# A nanobody against a carrier domain, swap by swap

The target was a carrier domain-containing protein from Gammaproteobacteria, and the binder was a nanobody (VHH) of 121 residues.

Target sequence: MSDKMTQVRITDFILDRLSAQTHQPKENIDIQLPLANYGVDSIHALSLCAELEEWLNIEIEPTIAWDYPTIAQMAEFLESEVTAASR

Starting nanobody: QVQLQESGGGLVQAGGSLRLSCAASGRTSGIDAVGWFRQAPGTEREFVAAISWDGDSTYYADSVKGRFTISIDKAKNTVYLQMNSLKPEDTAVYYCAAVDIDSSGKAYAYWGQGTQVTVSS

Modelled complex:
Amino acid sequence: MSDKMTQVRITDFILDRLSAQTHQPKENIDIQLPLANYGVDSIHALSLCAELEEWLNIEIEPTIAWDYPTIAQMAEFLESEVTAASR
Amino acid sequence: QVQLQESGGGLVQAGGSLRLSCAASGRTSGIDAVGWFRQAPGTEREFVAAISWDGDSTYYADSVKGRFTISIDKAKNTVYLQMNSLKPEDTAVYYCAAVDIDSSGKAYAYWGQGTQVTVSS
Repeated sequence: MSDKMTQVRITDFILDRLSAQTHQPKENIDIQLPLANYGVDSIHALSLCAELEEWLNIEIEPTIAWDYPTIAQMAEFLESEVTAASR
Repeated sequence: QVQLQESGGGLVQAGGSLRLSCAASGRTSGIDAVGWFRQAPGTEREFVAAISWDGDSTYYADSVKGRFTISIDKAKNTVYLQMNSLKPEDTAVYYCAAVDIDSSGKAYAYWGQGTQVTVSS
């Protein structure tokens, strides 16, 4: 799987979860804006990090949503972590 | 610099109940949220439930909705997980984790050491 495809899949996963959490259509969510702009609170951020960890089968700190607060930043970071784990 | 201590785990028959506690100590003023997670041998860690430190917001994994209740006693800096209608698939080590936000907005995660819950059929 190419790095671009992995990043696209991660972005889409996060969009699906945020769309469900915020009750906003995916097309209304800007991947370059902070998650906090959409009212994502800490407890939903914790659940999102845990869901990503389970899906990607890599160790993920529950704090990455604060370190990489936009979907674009988070997906880029996670793609690099998935690539590093596959060696 | 937050310390978390879980307690309340044990062996219980299916259909039974347990109440887990997560006592926070140290610098608790920056805690933003506490979550419960669980991990069975050979599986990835799974989200169970989370509560905001002010107690106003809760969130549950679908697998535990209606059976588990998360709550907080702010006077004791303790988060509870009431687990009812327990099933063998709930068997796991349960961990609490706190997200602490410092004055610059940087997040830190602190984890407890875990408490074993075993549900026998």

Residues are numbered sequentially along each chain, not by an antibody scheme. All structures and binding effects here are computed estimates that only experiments could confirm.

The starting design sat across a mostly helical face of the target. In CDR1, D32 hydrogen-bonded to target S42. In CDR2, A50 rested on target I43, while Y59 lay against target I43, H44 and S47 and hydrogen-bonded to target R17. In CDR3, V99, I101 and A107 gathered around target W66, A109 met target P62, and K106 formed a salt bridge with target D67.

The framework also took part: F37 and F47 lay against the helix carrying target A50, W111 met target P62, and R45 paired with target E53. This design was the first lead, and each mutant was built from and compared with the current lead.

## 1. V34F and A109Y

For the V34F/A109Y mutant, the interface was predicted to bind far worse. V34 had only grazed target L46, and A109 had rested on target P62. The mutant could not be placed reliably on the target. Either aromatic ring may have been too bulky, and the swaps were dropped.

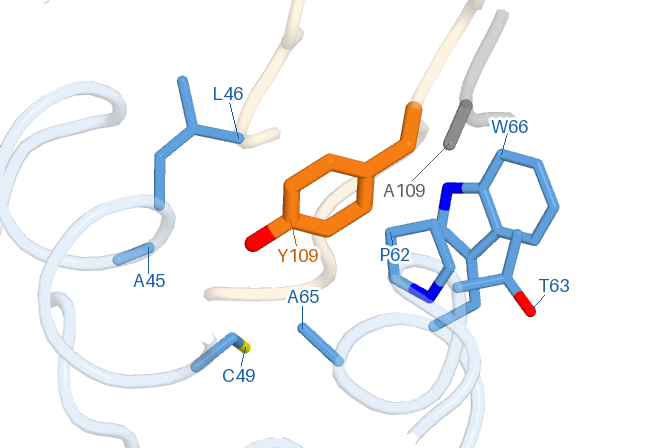
A109Y near target L46, P62, T63 and W66, with the old side chain gray, the new one orange and target residues blue. The close-ups each come from a single predicted structure, whose polar contacts are dashed; the text follows the consensus of the predictions, so the two can differ.

## 2. S52I and A109Y

In the predictions, S52I with A109Y roughly matched the current lead, but in a different pose. I52 lay against target R9 and D12, far from the old serine's neighbor, target I43. Y109 left target P62 for S2 and D3 and hydrogen-bonded to target T6. The tie therefore did not show that tyrosine fitted the original site, and the lead stayed.

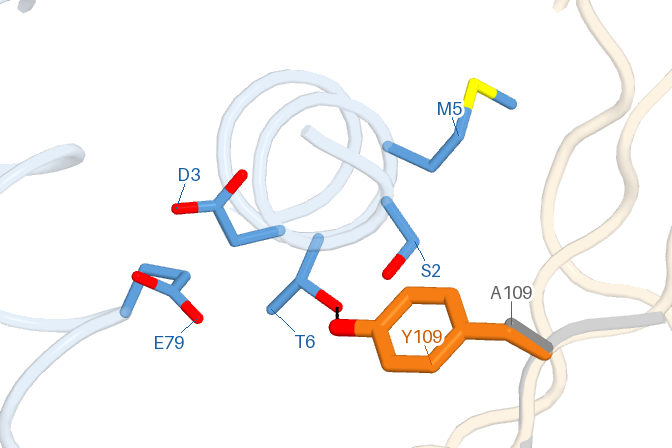
A109Y by target S2, D3 and T6, with the old binder laid onto the new pose.

## 3. D32E and I101V

The D32E/I101V mutant was predicted to be about as good a binder as the current lead. E32 kept a hydrogen bond to target S42, now involving backbone, while the shorter V101 only brushed target W66. These conservative swaps seemed tolerable together, but were not kept.

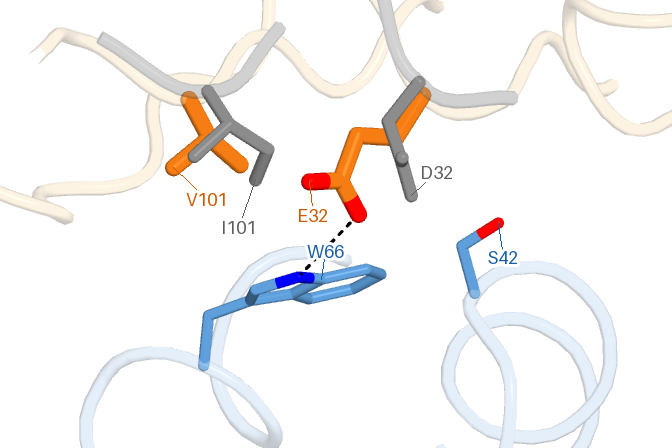
D32E and I101V with target S42 and W66.

## 4. Y108S

With Y108S, the target was expected to be held about equally tightly. Tyrosine and serine both just skimmed target T63, so the ring apparently contributed little. Binder A33 gained contact with target S42, but the lead was unchanged.

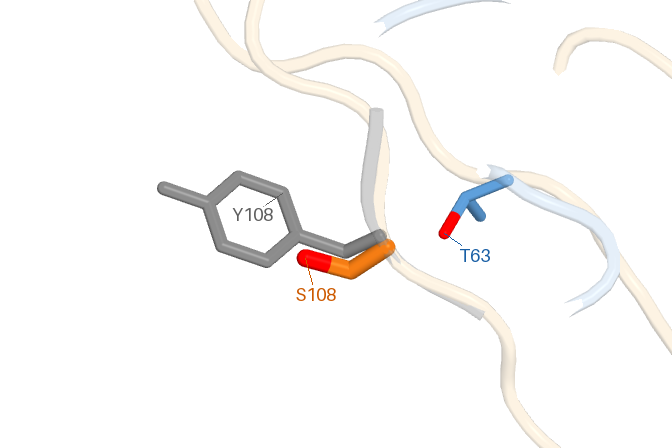
Y108S beside target T63.

## 5. Y59S and A107L

With Y59S and A107L made, predicted binding was far poorer, and no dependable pose emerged. Serine could hardly cover target I43, H44 and S47 as Y59 had, and leucine may have crowded the spot where A107 met target T63 and W66. Either could explain the loss, and both were discarded.

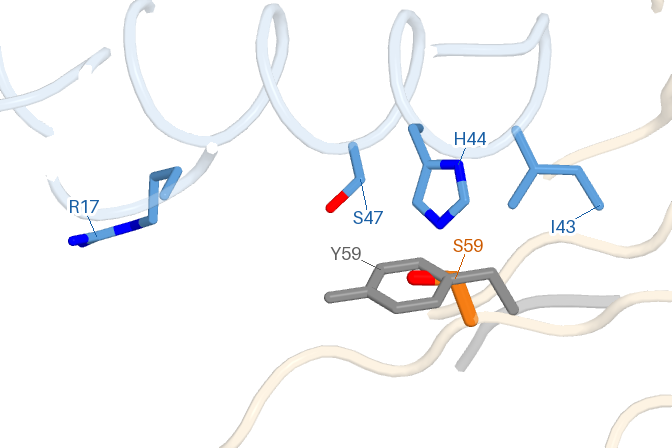
Y59S with target R17, I43, H44 and S47.

## 6. G35D and V99I

For G35D with V99I, the interface was computed to bind far worse. G35 had sat at the edge of target L46, and V99 against target L46 and W66. The mutant's placement was uncertain. Burying a charged aspartate beside leucine could be costly, though this pair alone could not establish the cause.

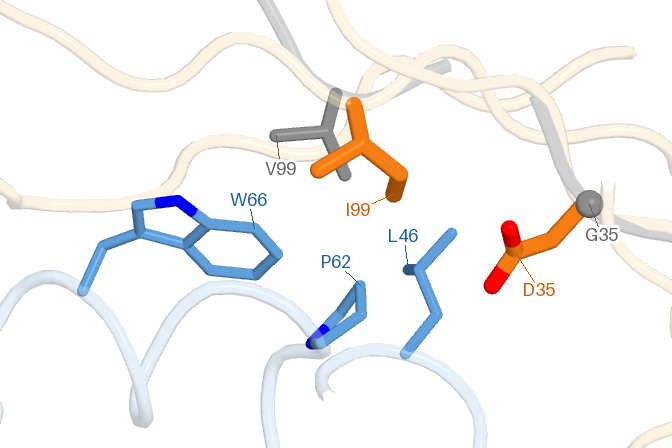
V99I and G35D near target L46, P62 and W66, with the mutant laid onto the earlier pose.

## 7. S29F and Y108S

Against the current lead, S29F with Y108S came out about level in predicted binding. Position 29 had no lasting target contact as serine or phenylalanine, and position 108 again only skimmed target T63. The new ring apparently found nothing to cover, and neither swap was kept.

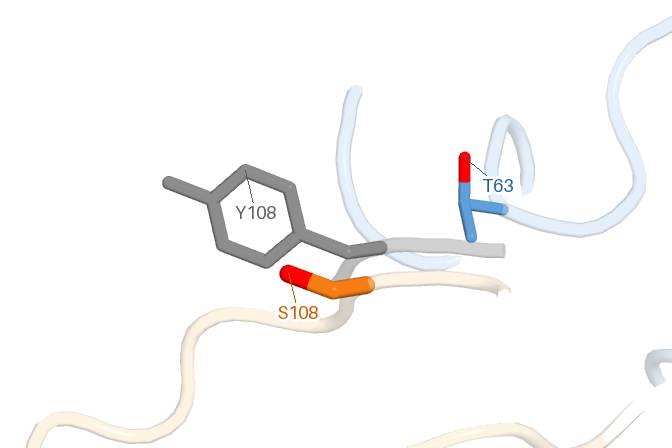
Y108S next to target T63.

## 8. A107T

The A107T mutant was predicted to be a far worse binder than the current lead. Alanine had nestled against target T63 and W66, whereas threonine left the complex without a reliable pose. This single swap suggested a space too tight for a branched side chain, which would also fit the loss in mutant 5.

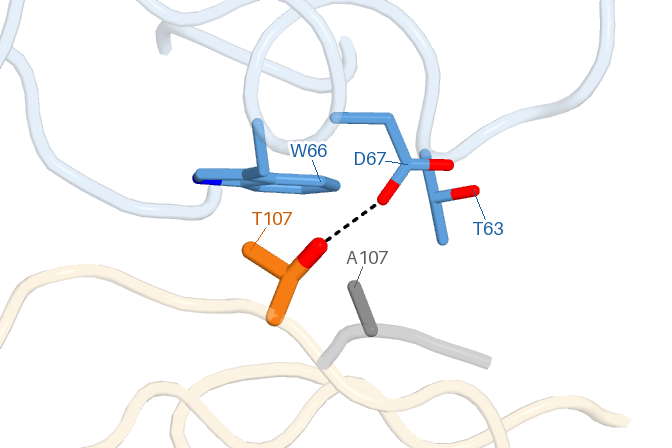
A107T with target T63, W66 and D67.

## 9. D56G and D100R

With D56G and D100R, the modelled hold on the target was about the same. Neither position made persistent contact before or after. Even this considerable change of charge seemed to matter little away from the interface, and the lead stayed.

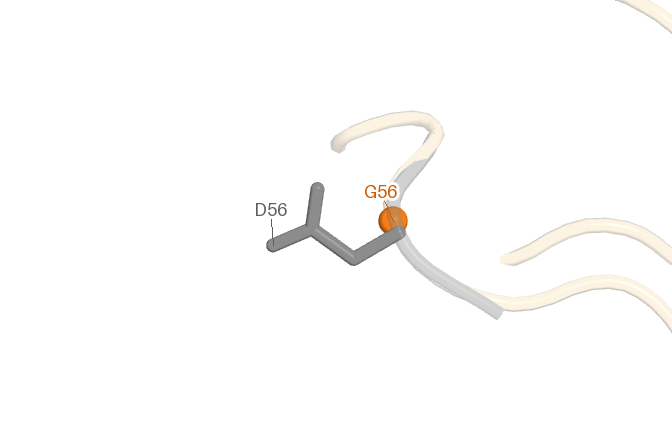
D56G, with no target residue close enough to draw.

## 10. A33T and Y108F

With A33T and Y108F made, predicted binding was comparable. Position 33 still lightly touched target S42, I43 and L46, and position 108 target T63. Binder F37 gained contact with target L46 as V99 lost it, perhaps an even trade. Neither swap was retained.

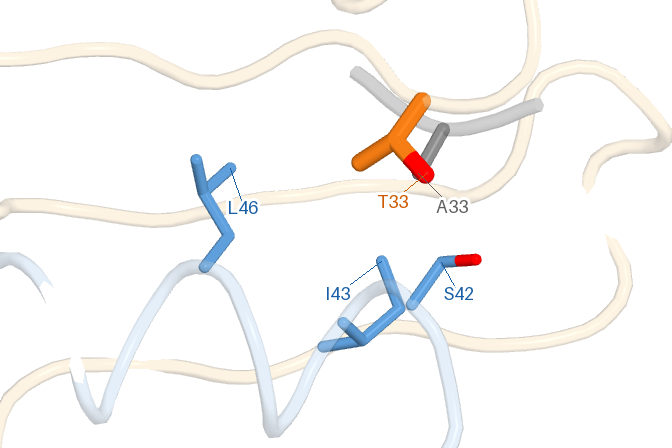
A33T beside target S42, I43 and L46.

## 11. V99I

For V99I alone, the interface was predicted to bind much as before. Isoleucine kept valine's contacts with target L46 and W66 and also reached target P62, without a clear benefit, so the lead stayed. Its tolerance here pointed to G35D as the likelier problem in mutant 6.

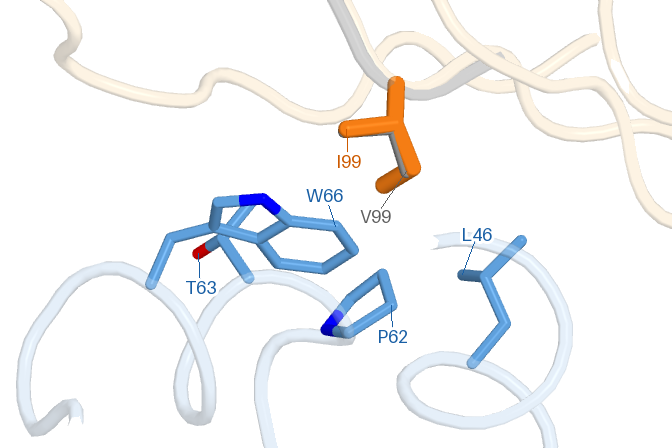
V99I among target L46, P62, T63 and W66.

## 12. Y59I

Y59I outperformed the current lead in predicted binding and replaced it. Isoleucine stayed against target I43 and H44 but gave up the contact with target S47 and the hydrogen bond to target R17. Binder A33 settled against target S42. A compact hydrophobic side chain may have suited target I43, although the contacts did not fully explain the gain.

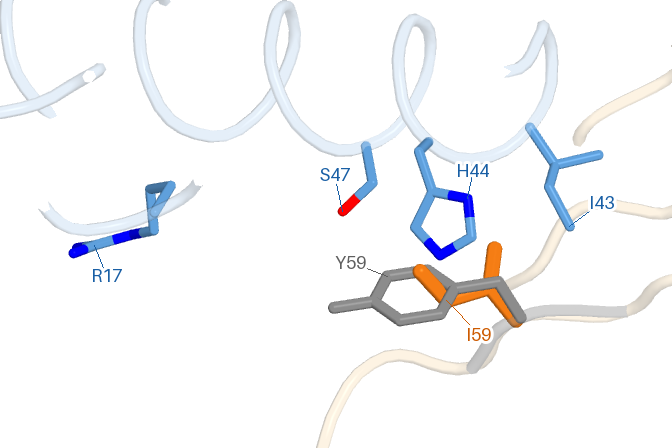
Y59I with target R17, I43, H44 and S47.

## 13. S57Y and K106N

The S57Y/K106N mutant was computed to be a far worse binder than the current lead, with no trustworthy pose. S57 had grazed target D41 and I43, while K106 no longer had a steady partner in this lead. Crowding by the tyrosine was plausible but unproven, and both swaps were dropped.

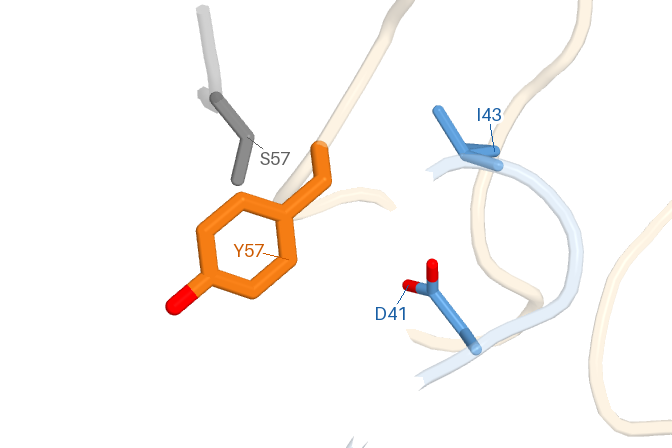
S57Y near target D41 and I43.

## 14. S52Y and T58D

With S52Y and T58D, the target was predicted to be held more tightly. Serine had only brushed target I43, but Y52 lay against target D41 and I43 and hydrogen-bonded to D41. Position 58 remained marginal to target I43, and binder F47 lost contact with target A50. The contacts hinted that tyrosine mattered more, though the swaps came together. Both entered the new lead.

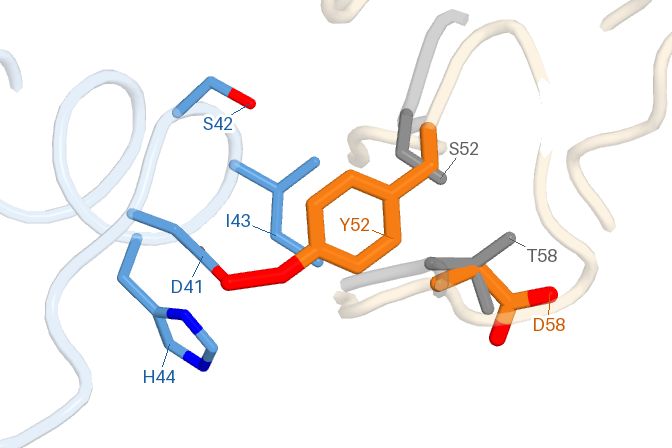
S52Y and T58D with target D41, S42, I43 and H44.

## 15. D32K

With D32K made, predicted binding was far poorer and the pose changed. Aspartate had touched and hydrogen-bonded to target S42, whereas lysine lay on target A50 and formed a salt bridge with target E54. That new pairing apparently did not compensate for leaving the old arrangement, so D32 stayed.

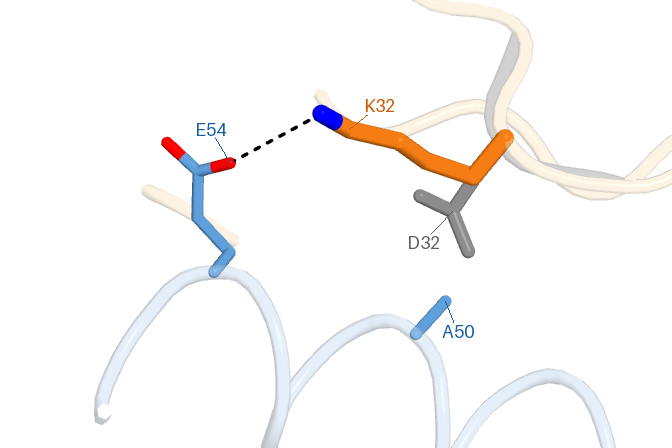
D32K by target A50 and E54, with the old binder laid onto the new pose.

## 16. A50R and Y52E

For A50R with Y52E, the interface was predicted to bind far worse, and the nanobody found no settled position. Binder A50 and Y52 had both covered target I43. Arginine may have overfilled that space, and glutamate may have been repelled by target D41, the tyrosine's former partner. Neither was kept.

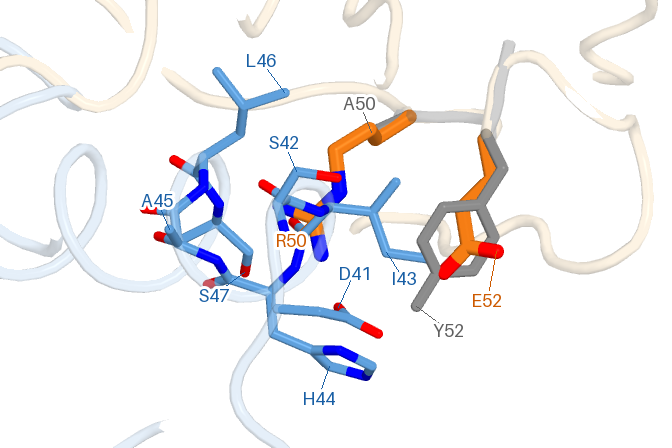
Y52E and A50R near target D41, I43 and L46, with the mutant laid onto the earlier pose.

## 17. I59Y and V99I

In predicted binding, I59Y with V99I beat the current lead and took its place. The restored Y59 kept target I43 and H44, regained target S47 and hydrogen-bonded to H44. I99 met target P62 and W66, where valine had met L46 and W66. Binder D32 and A33 moved from target S42 to W66, with D32 forming a hydrogen bond, and binder R45 bonded to the backbone of target I60.

Earlier, V99I had been neutral and isoleucine had been favored at position 59. The gain thus seemed to depend on context, perhaps on a shift in seating with Y52 present, and could not be assigned to either swap.

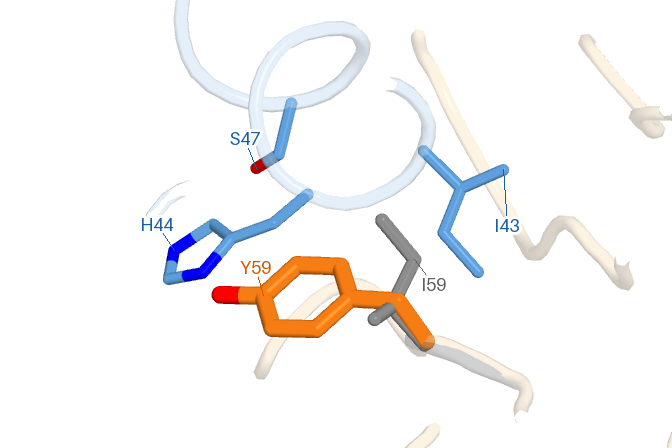
I59Y with target I43, H44 and S47, with the old binder laid onto the new pose.

## 18. D58S and I99K

The D58S/I99K mutant was predicted to be a far worse binder than the current lead and could not be reliably positioned. D58 had only grazed target I43, but I99 had lain against target P62 and W66. Placing a charge on that nonpolar patch seemed the likelier cause, and both swaps were discarded.

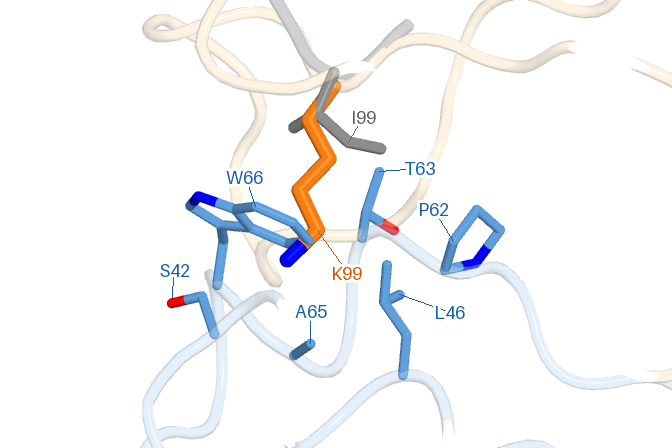
I99K near target L46, P62 and W66, with the mutant laid onto the earlier pose.

## 19. Y52S

With Y52S, the target was expected to be held far more weakly. Tyrosine had covered target D41 and I43 and hydrogen-bonded to D41 and the backbone of target S42 and I43. Serine merely brushed target I43. Binder D32 returned from target W66 to S42, and A33 also lost W66. This lone reversal suggested that Y52 supported the seating of the wider interface, and the tyrosine stayed.

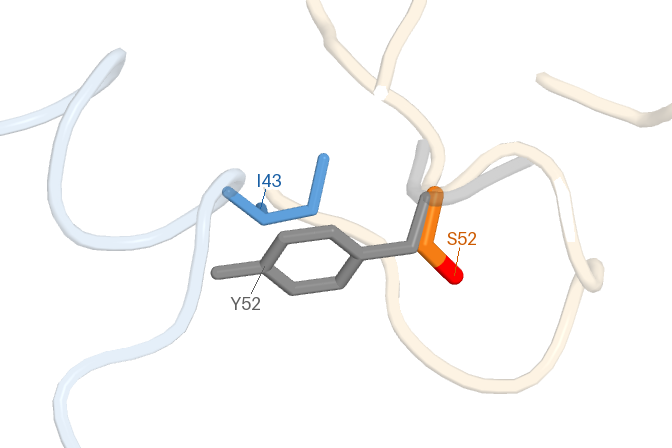
Y52S beside target I43, with the old binder laid onto the new pose.

## What this target wants from a binder

The best design was mutant 17, which differed from the start by S52Y, T58D and V99I. It had a confidently modelled interface and was predicted to bind far better than the starting nanobody.

Final sequence: QVQLQESGGGLVQAGGSLRLSCAASGRTSGIDAVGWFRQAPGTEREFVAAIYWDGDSDYYADSVKGRFTISIDKAKNTVYLQMNSLKPEDTAVYYCAAIDIDSSGKAYAYWGQGTQVTVSS

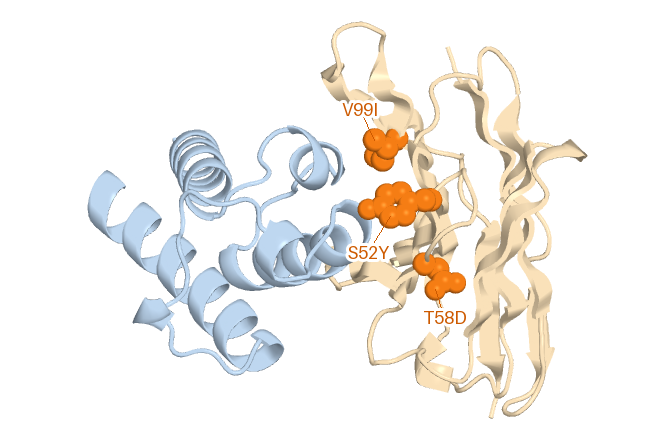
The whole final complex, with the target pale blue, the binder pale orange and side chains that differ from the start as orange spheres.

The predictions favored covering two patches. At target D41 to H44, the clearest preference was for tyrosine at binder position 52, offering both a ring and a hydrogen-bonding hydroxyl. Beside it sat a small A50 and a sizeable residue at 59, either isoleucine or tyrosine depending on context.

At target P62, T63 and W66, the favored arrangement was nonpolar: branched I99 and I101, small A107 and A109, and framework W111. Acidic D32 added a hydrogen bond to target W66. Framework F37 and F47 covered target L46, and R45 paired with target E53, though these three were never varied.

The predictions argued against shrinking Y52 to serine, enlarging A107 or putting lysine at 32. Less certainly, since the evidence came from paired swaps, they discouraged charges at 35, 50, 52 and 99, and bulky rings at 34, 57 and 109. Swaps at the peripheral positions 29, 56, 100 and 108 brought no predicted gain.